Client: My target is 6-carboxy-5,6,7,8-tetrahydropterin synthase from Phycisphaerae: MPHYELTLLAEFSAAHQLRLPDGSMEPLHGHNWQVEACIEGSGLAVSGWLADFTVLQPQLDAIVAELHDRHLNEHPAFAHINPTTEHVARHIAERLSVGIAHGLRVGWVRVWETRRCAASYHP

The starting binder is a nanobody: QVQLVESGGGLVQPGGSLRLSCAASGFIYRLLSMGWYRQAPGKQRELVARFPFDGSTRYADSVKGRFTISGDNAKNTVYLQMNSLKPEDTAVYYCNAHEDVRDDPWDFNVYWGQGTQVTVSS

A model of the two together, with the target as the first chain:
Amino acid sequence: MPHYELTLLAEFSAAHQLRLPDGSMEPLHGHNWQVEACIEGSGLAVSGWLADFTVLQPQLDAIVAELHDRHLNEHPAFAHINPTTEHVARHIAERLSVGIAHGLRVGWVRVWETRRCAASYHP
Amino acid sequence: QVQLVESGGGLVQPGGSLRLSCAASGFIYRLLSMGWYRQAPGKQRELVARFPFDGSTRYADSVKGRFTISGDNAKNTVYLQMNSLKPEDTAVYYCNAHEDVRDDPWDFNVYWGQGTQVTVSS
């Protein structure tokens, strides 16, 4: 079935500290996280667009701004789980899914922790 | 590397005020933000306020309206004005700084001060 994907980019700076498998905690360290969000749908408007980027981008920007300049361990979303790249991707995807327009959905969110390492969440 | 020096802590009565300062010194490439955390006896360290040099300030809910963070970029210094102090504000207050890593735009360094004691009691 043909459908369309829109990709939006965002970024935020945050530190995190993970509990390691041996039970110890790594040192708190910071990343400049890069976010790719994929919005999907099949119904184009008469204008020919699936959705207006100027409407979608502020929604993503607001979500990442709430994570910016934080130690993620102190954020409520990570109070009881490790703030891993996977959990960050899921958090962003879940938040974005609440706010997007009827008829669209979040296809996936990918979060880059470093230039070489990313995790993707597919709802 | 960056060194953080806190000052301004002390003993104060409930309802009183203190002003904390933290200066970053040493070999500084580029500071992204500075902030204050506190740790009360038997509790985990928690955010008090952050001052991102390129963004808006953030406060913990428990201090909003009473504490004000401000910064002086030229001096690599942040201040925490603490008004209407309560016994529950008693803690060691730690300065924190985030610094860009030269030649690695994906990471930043995290630094902590040694802390300054604030005690609020009658």

Where does it sit?

Consultant: It covers target strands carrying Ser13 to Ala15 and His29 to Asn32, plus the loop from His68 to His71. All structures and outcomes here are computed predictions, untested by experiment. Numbering is sequential along each chain, not an antibody scheme. Edited residues are the binder's, and the partners they touch are the target's.

Client: What does R58D do? In CDR2, Arg58 hydrogen-bonds to the backbone of His68 and Asp69 and lies against Arg70, despite their like charges.

Consultant: It ranks far lower, with no reliable placement, so the starting design remains the template. Aspartate is probably too short for those bonds, and Asp69 may repel it.

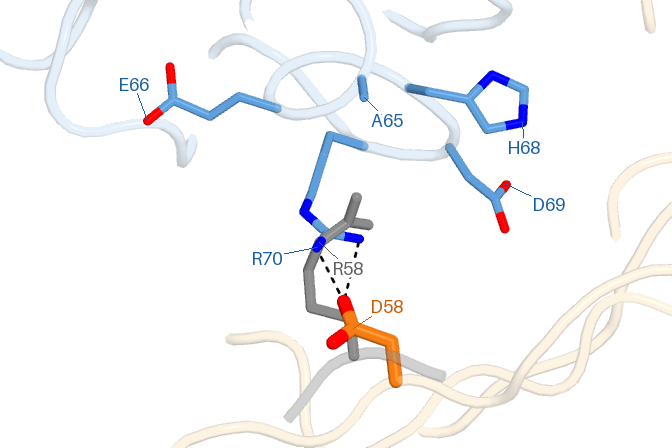
R58D near target His68, Asp69 and Arg70, with the old side chain gray, the new orange and target residues blue. Here and below, any dashes link polar atoms that lie close in one sampled model; a bond that most other predictions lack is treated as absent in the text.

Client: And P105T+D107T in CDR3? Pro105 makes a backbone hydrogen bond to Asn32, and Asp107 bonds to His31.

Consultant: The pair ranks higher and becomes the template. Thr105 keeps the backbone bond, while Thr107 only grazes Gly30 to Asn32. These contacts don't explain the gain, and neither edit can be credited alone.

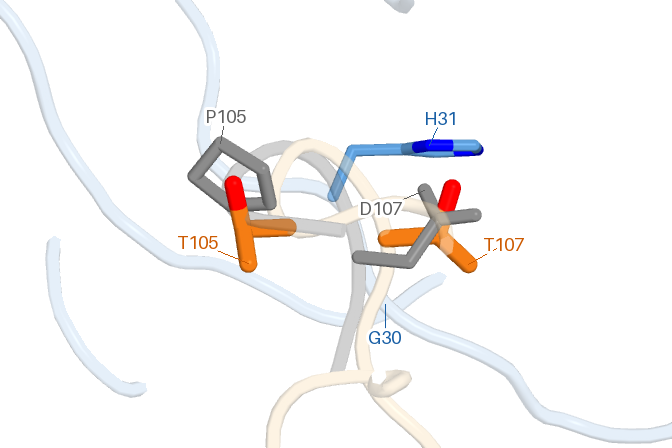
P105T+D107T beside target Gly30 and His31.

Client: What about P52S? Pro52 in CDR2 rests against Asp69.

Consultant: Predicted binding is reduced, and the pose becomes uncertain. Proline's rigid ring may help hold the loop in shape.

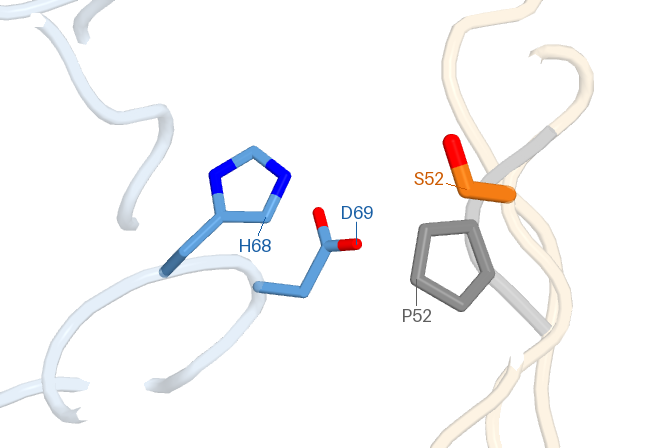
P52S with target His68 and Asp69.

Client: Nearby, Asp54 hydrogen-bonds to His68. How does D54S fare?

Consultant: It comes out far behind in the prediction, without a settled pose. Serine may lack the reach or charge to engage that histidine.

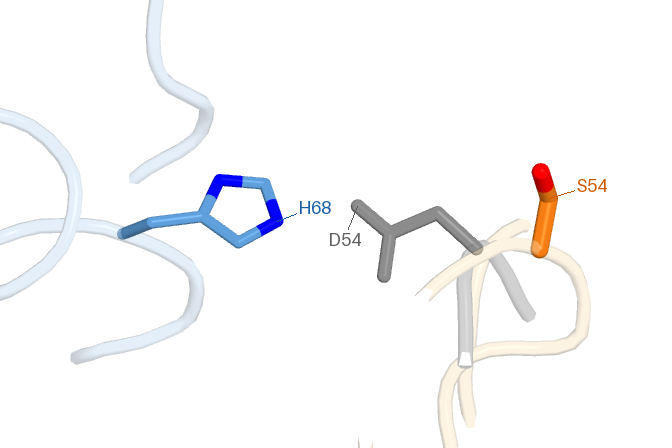
D54S beside target His68.

Client: The next step is T107V+F108Y. Thr107 brushes Gly30 to Asn32. Phe108 nestles against Ser13, Ala14, Ala15, Gly30 and His31, and pairs its backbone with Gly30.

Consultant: This ranks far lower, and no dependable pose emerges. Tyrosine's hydroxyl may not fit where the phenyl ring sits, though valine's lack of a hydroxyl could also matter.

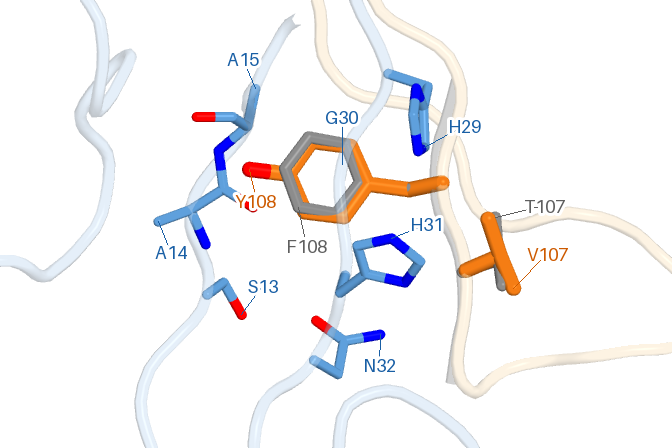
T107V+F108Y against target Ser13 to Ala15 and His29 to Asn32.

Client: And L32F+F108L? It changes the same phenylalanine, along with CDR1's Leu32, which lightly touches Ser13 and Asn32.

Consultant: Predicted binding is greatly reduced, with the placement unresolved. Leucine may not reproduce the flat ring's fit against the strands, or the added bulk in CDR1 may interfere.

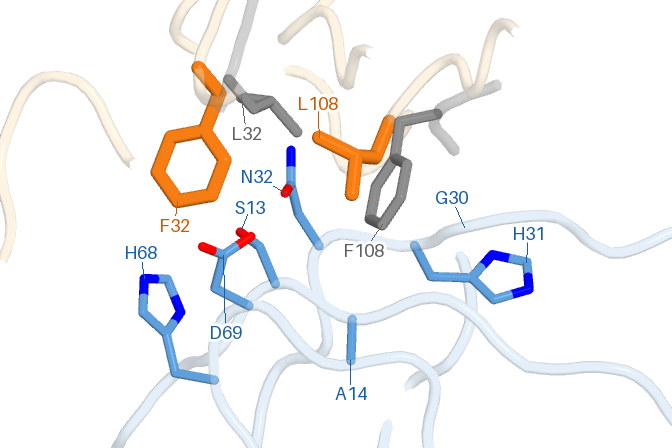
L32F+F108L with target Ser13, Gly30, Asn32 and Asp69.

Client: What of R50Q+F108T? Arg50 in CDR2 forms a salt bridge with Asp69, while Phe108 covers the strands.

Consultant: It ranks far below the template and finds no convincing pose. Losing either the charge pair or the aromatic surface could account for that.

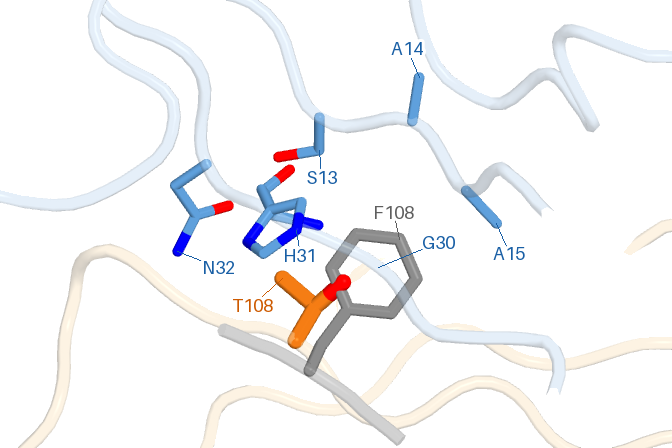
F108T near target Ser13 to Ala15 and Gly30 to Asn32.

Client: Then S33P+D54N? Ser33 in CDR1 hydrogen-bonds to Asp69, and Asp54 to His68.

Consultant: The prediction puts it far behind, with no clear placement. Proline removes a hydroxyl and constrains the backbone, while asparagine removes a charge. Either might loosen the hold on the target's loop.

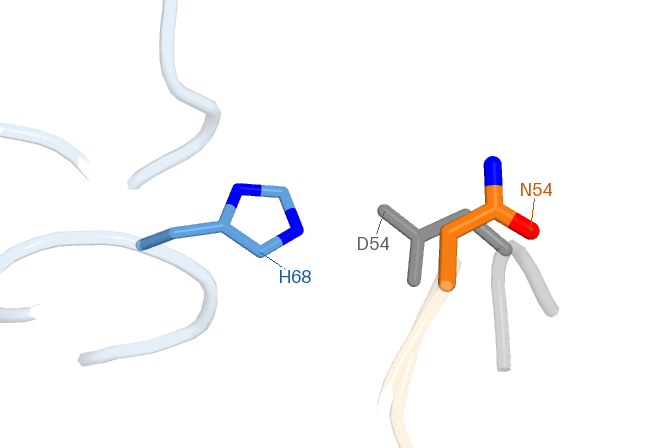
D54N next to target His68.

Client: How about D54S+R58Y? Asp54 bonds to His68, and Arg58 now bonds to Asp69's backbone and leans on Arg70.

Consultant: It ranks far lower, again without a trustworthy pose. D54S does that alone, so this says little about tyrosine.

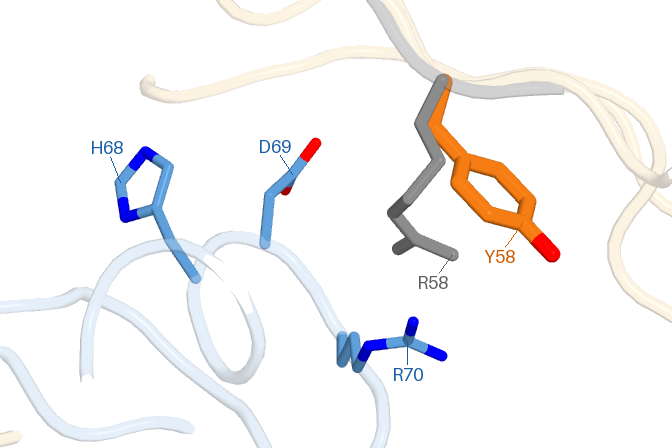
R58Y, laid onto the earlier design's pose, with target His68, Asp69 and Arg70.

Client: Arg102 in CDR3 has no lasting contact with the target. What happens with R102K?

Consultant: That variant ranks lower. Lys102 has no stable partner either, although the binder's framework Trp112 gains contact with the target's Leu28. The contacts leave the drop unexplained.

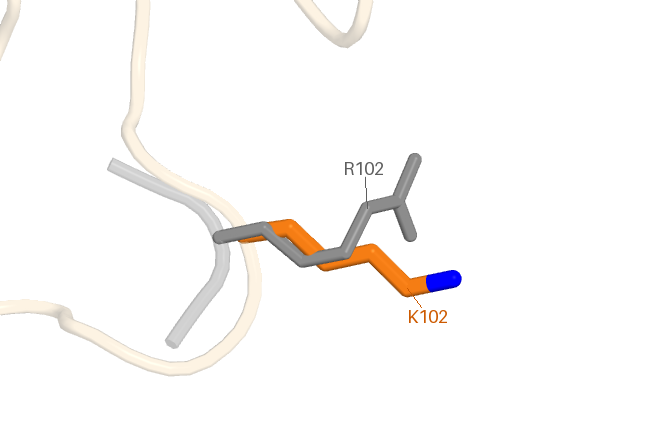
R102K, with no target residue close enough to draw.

Client: And R58Q+F108S? Arg58 touches Asp69 and Arg70, and Phe108 the patch around Gly30.

Consultant: Predicted binding falls sharply, and the pose is undefined. Both parts of the site are affected at once, and small, polar serine is probably a poor substitute for a phenyl ring.

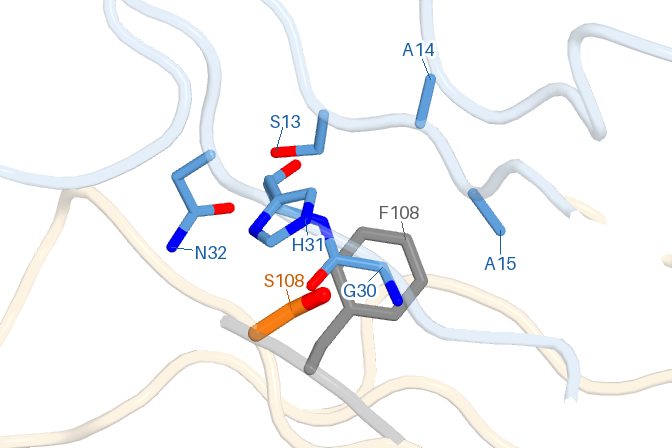
F108S with target Ser13 to Ala15 and Gly30 to Asn32.

Client: What about D100E? Asp100 in CDR3 hydrogen-bonds to Asn32.

Consultant: It comes out ahead in the prediction and joins P105T+D107T in the template. Glu100 keeps no regular target contact, so the reason is unclear. Perhaps releasing Asn32 lets CDR3 settle differently.

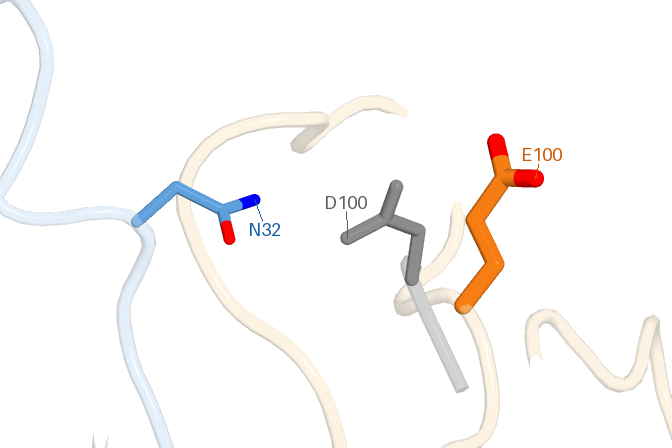
D100E near target Asn32.

Client: In this template, Thr107 touches and hydrogen-bonds to His31, and CDR3's Val110 rests on Leu28 and His29. What does T107R+V110F do?

Consultant: It ranks far lower and cannot be placed reliably. Both side chains grow considerably, so either may crowd the target's surface.

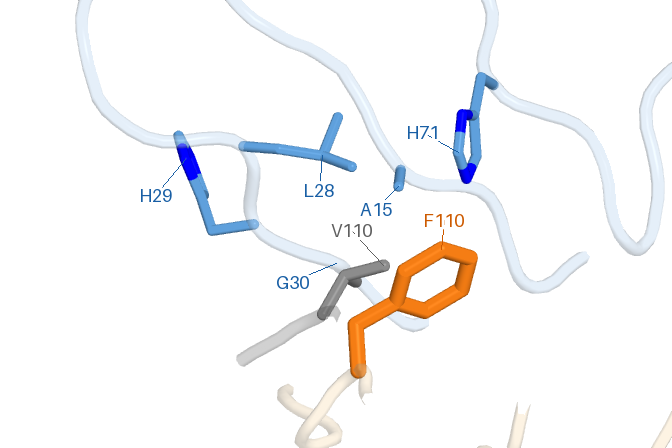
V110F among target Ala15, Leu28, His29 and His71.

Client: And W106F+T107E? Trp106 pairs its backbone with Asn32 and lies across the target's Gln34 and Trp112 to Arg115. Thr107 bonds to His31.

Consultant: Predicted binding is much reduced, though a pose remains. Phe106 keeps the backbone bond but loses the target's Trp112 and Glu113, and Glu107 merely skims His31 and its surroundings. Elsewhere, binder Ser33 gains a bond to Asp69, binder Tyr37 switches from Asp69 to His71, and binder Gln44 loses Arg70 and Pro76. The smaller ring, the lost His31 bond or both may shift the nanobody.

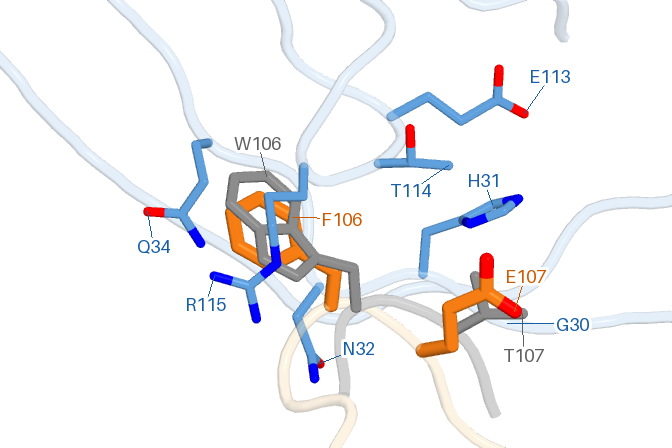
W106F+T107E with target His31, Asn32, Gln34 and Glu113 to Arg115.

Client: How does H98R+T105P fare? His98 in CDR3 has no consistent partner, and Thr105 makes the backbone bond to Asn32.

Consultant: Predicted binding is essentially unchanged, so the template stays. Arg98 gains a hydrogen bond to Ser13 and a salt bridge with Asp69, and Pro105 keeps the backbone bond. However, binder Trp106 loses the target's Trp112, and binder Phe108 loses Asn32. The gains and losses may cancel.

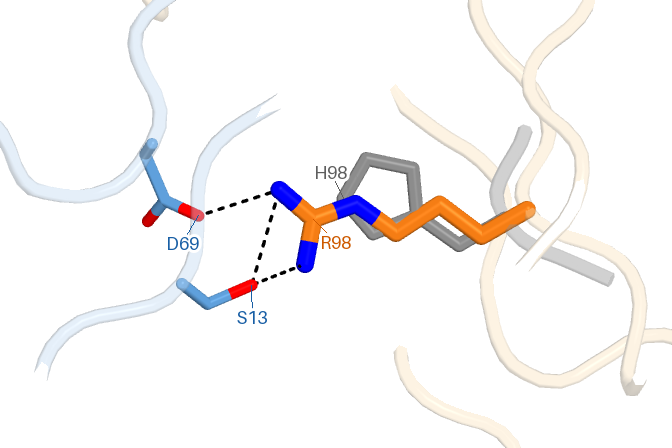
H98R with target Ser13 and Asp69.

Client: What about T107E+V110F, where Thr107 meets His31 and Val110 meets Leu28 and His29?

Consultant: It lands far behind in the prediction, with no credible pose. Each edit also appears in another poorly ranked pair, but never alone, so crowding at either position remains plausible.

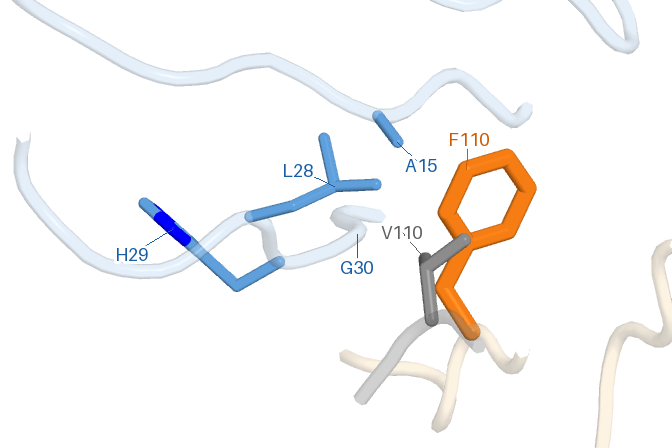
V110F beside target Ala15, Leu28, His29 and Gly30.

Client: And H98Y+R102K? Neither His98 nor Arg102 holds a persistent target contact.

Consultant: This step ranks far higher and becomes the template. Tyr98 hydrogen-bonds to Asp69, Lys102 has no fixed partner, and binder Leu47 loses its contact with Asp69. Since R102K alone ranks lower on an earlier template, tyrosine is the likelier cause, perhaps because its hydroxyl reaches farther than histidine can.

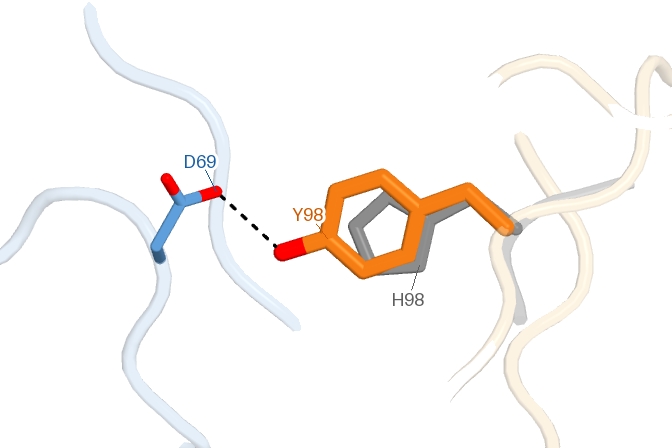
H98Y beside target Asp69.

Client: Which design is best overall?

Consultant: The one carrying H98Y+D100E+R102K+P105T+D107T, which ranks far above the start and has a confidently predicted interface: QVQLVESGGGLVQPGGSLRLSCAASGFIYRLLSMGWYRQAPGKQRELVARFPFDGSTRYADSVKGRFTISGDNAKNTVYLQMNSLKPEDTAVYYCNAYEEVKDDTWTFNVYWGQGTQVTVSS

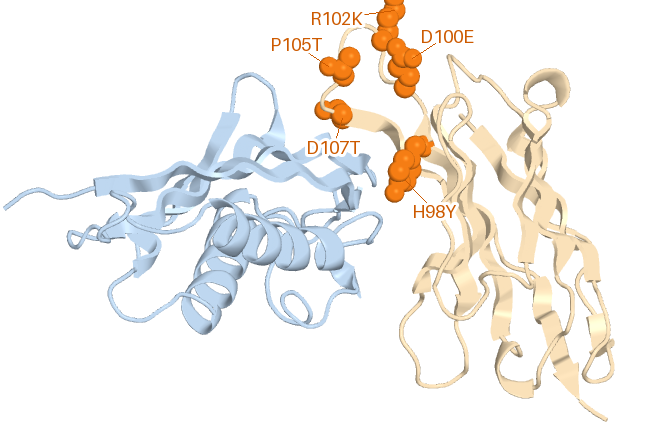
The final complex, with the target pale blue, the binder pale orange and side chains that differ from the start as orange spheres.

Client: So what does this target want from a binder?

Consultant: The predictions favor a CDR3 whose backbone pairs with the target's Gly30 and Asn32, with aromatic side chains covering the strands. Binder Trp106 lies over the target's Gln34, Trp112, Thr114 and Arg115, and binder Phe108 over Ser13 and Gly30 to Asn32. Compact binder residues accompany them: Thr107 at His31, and Val110 at Ala15, Leu28 and His29.

They also favor positive charges and hydrogen-bond donors around the target's Asp69. The binder's Arg50 and Arg58 form salt bridges with it, Tyr98 hydrogen-bonds to it, and Tyr37 bonds to its backbone. Framework Gln44 and Arg45 add polar links to the target's Arg70 and Glu74.

In the binder, the predictions argue for keeping Pro52, Asp54 and Arg58. They also disfavor replacing Phe108, shrinking Trp106 or enlarging positions 107 and 110, although those warnings rest on paired edits.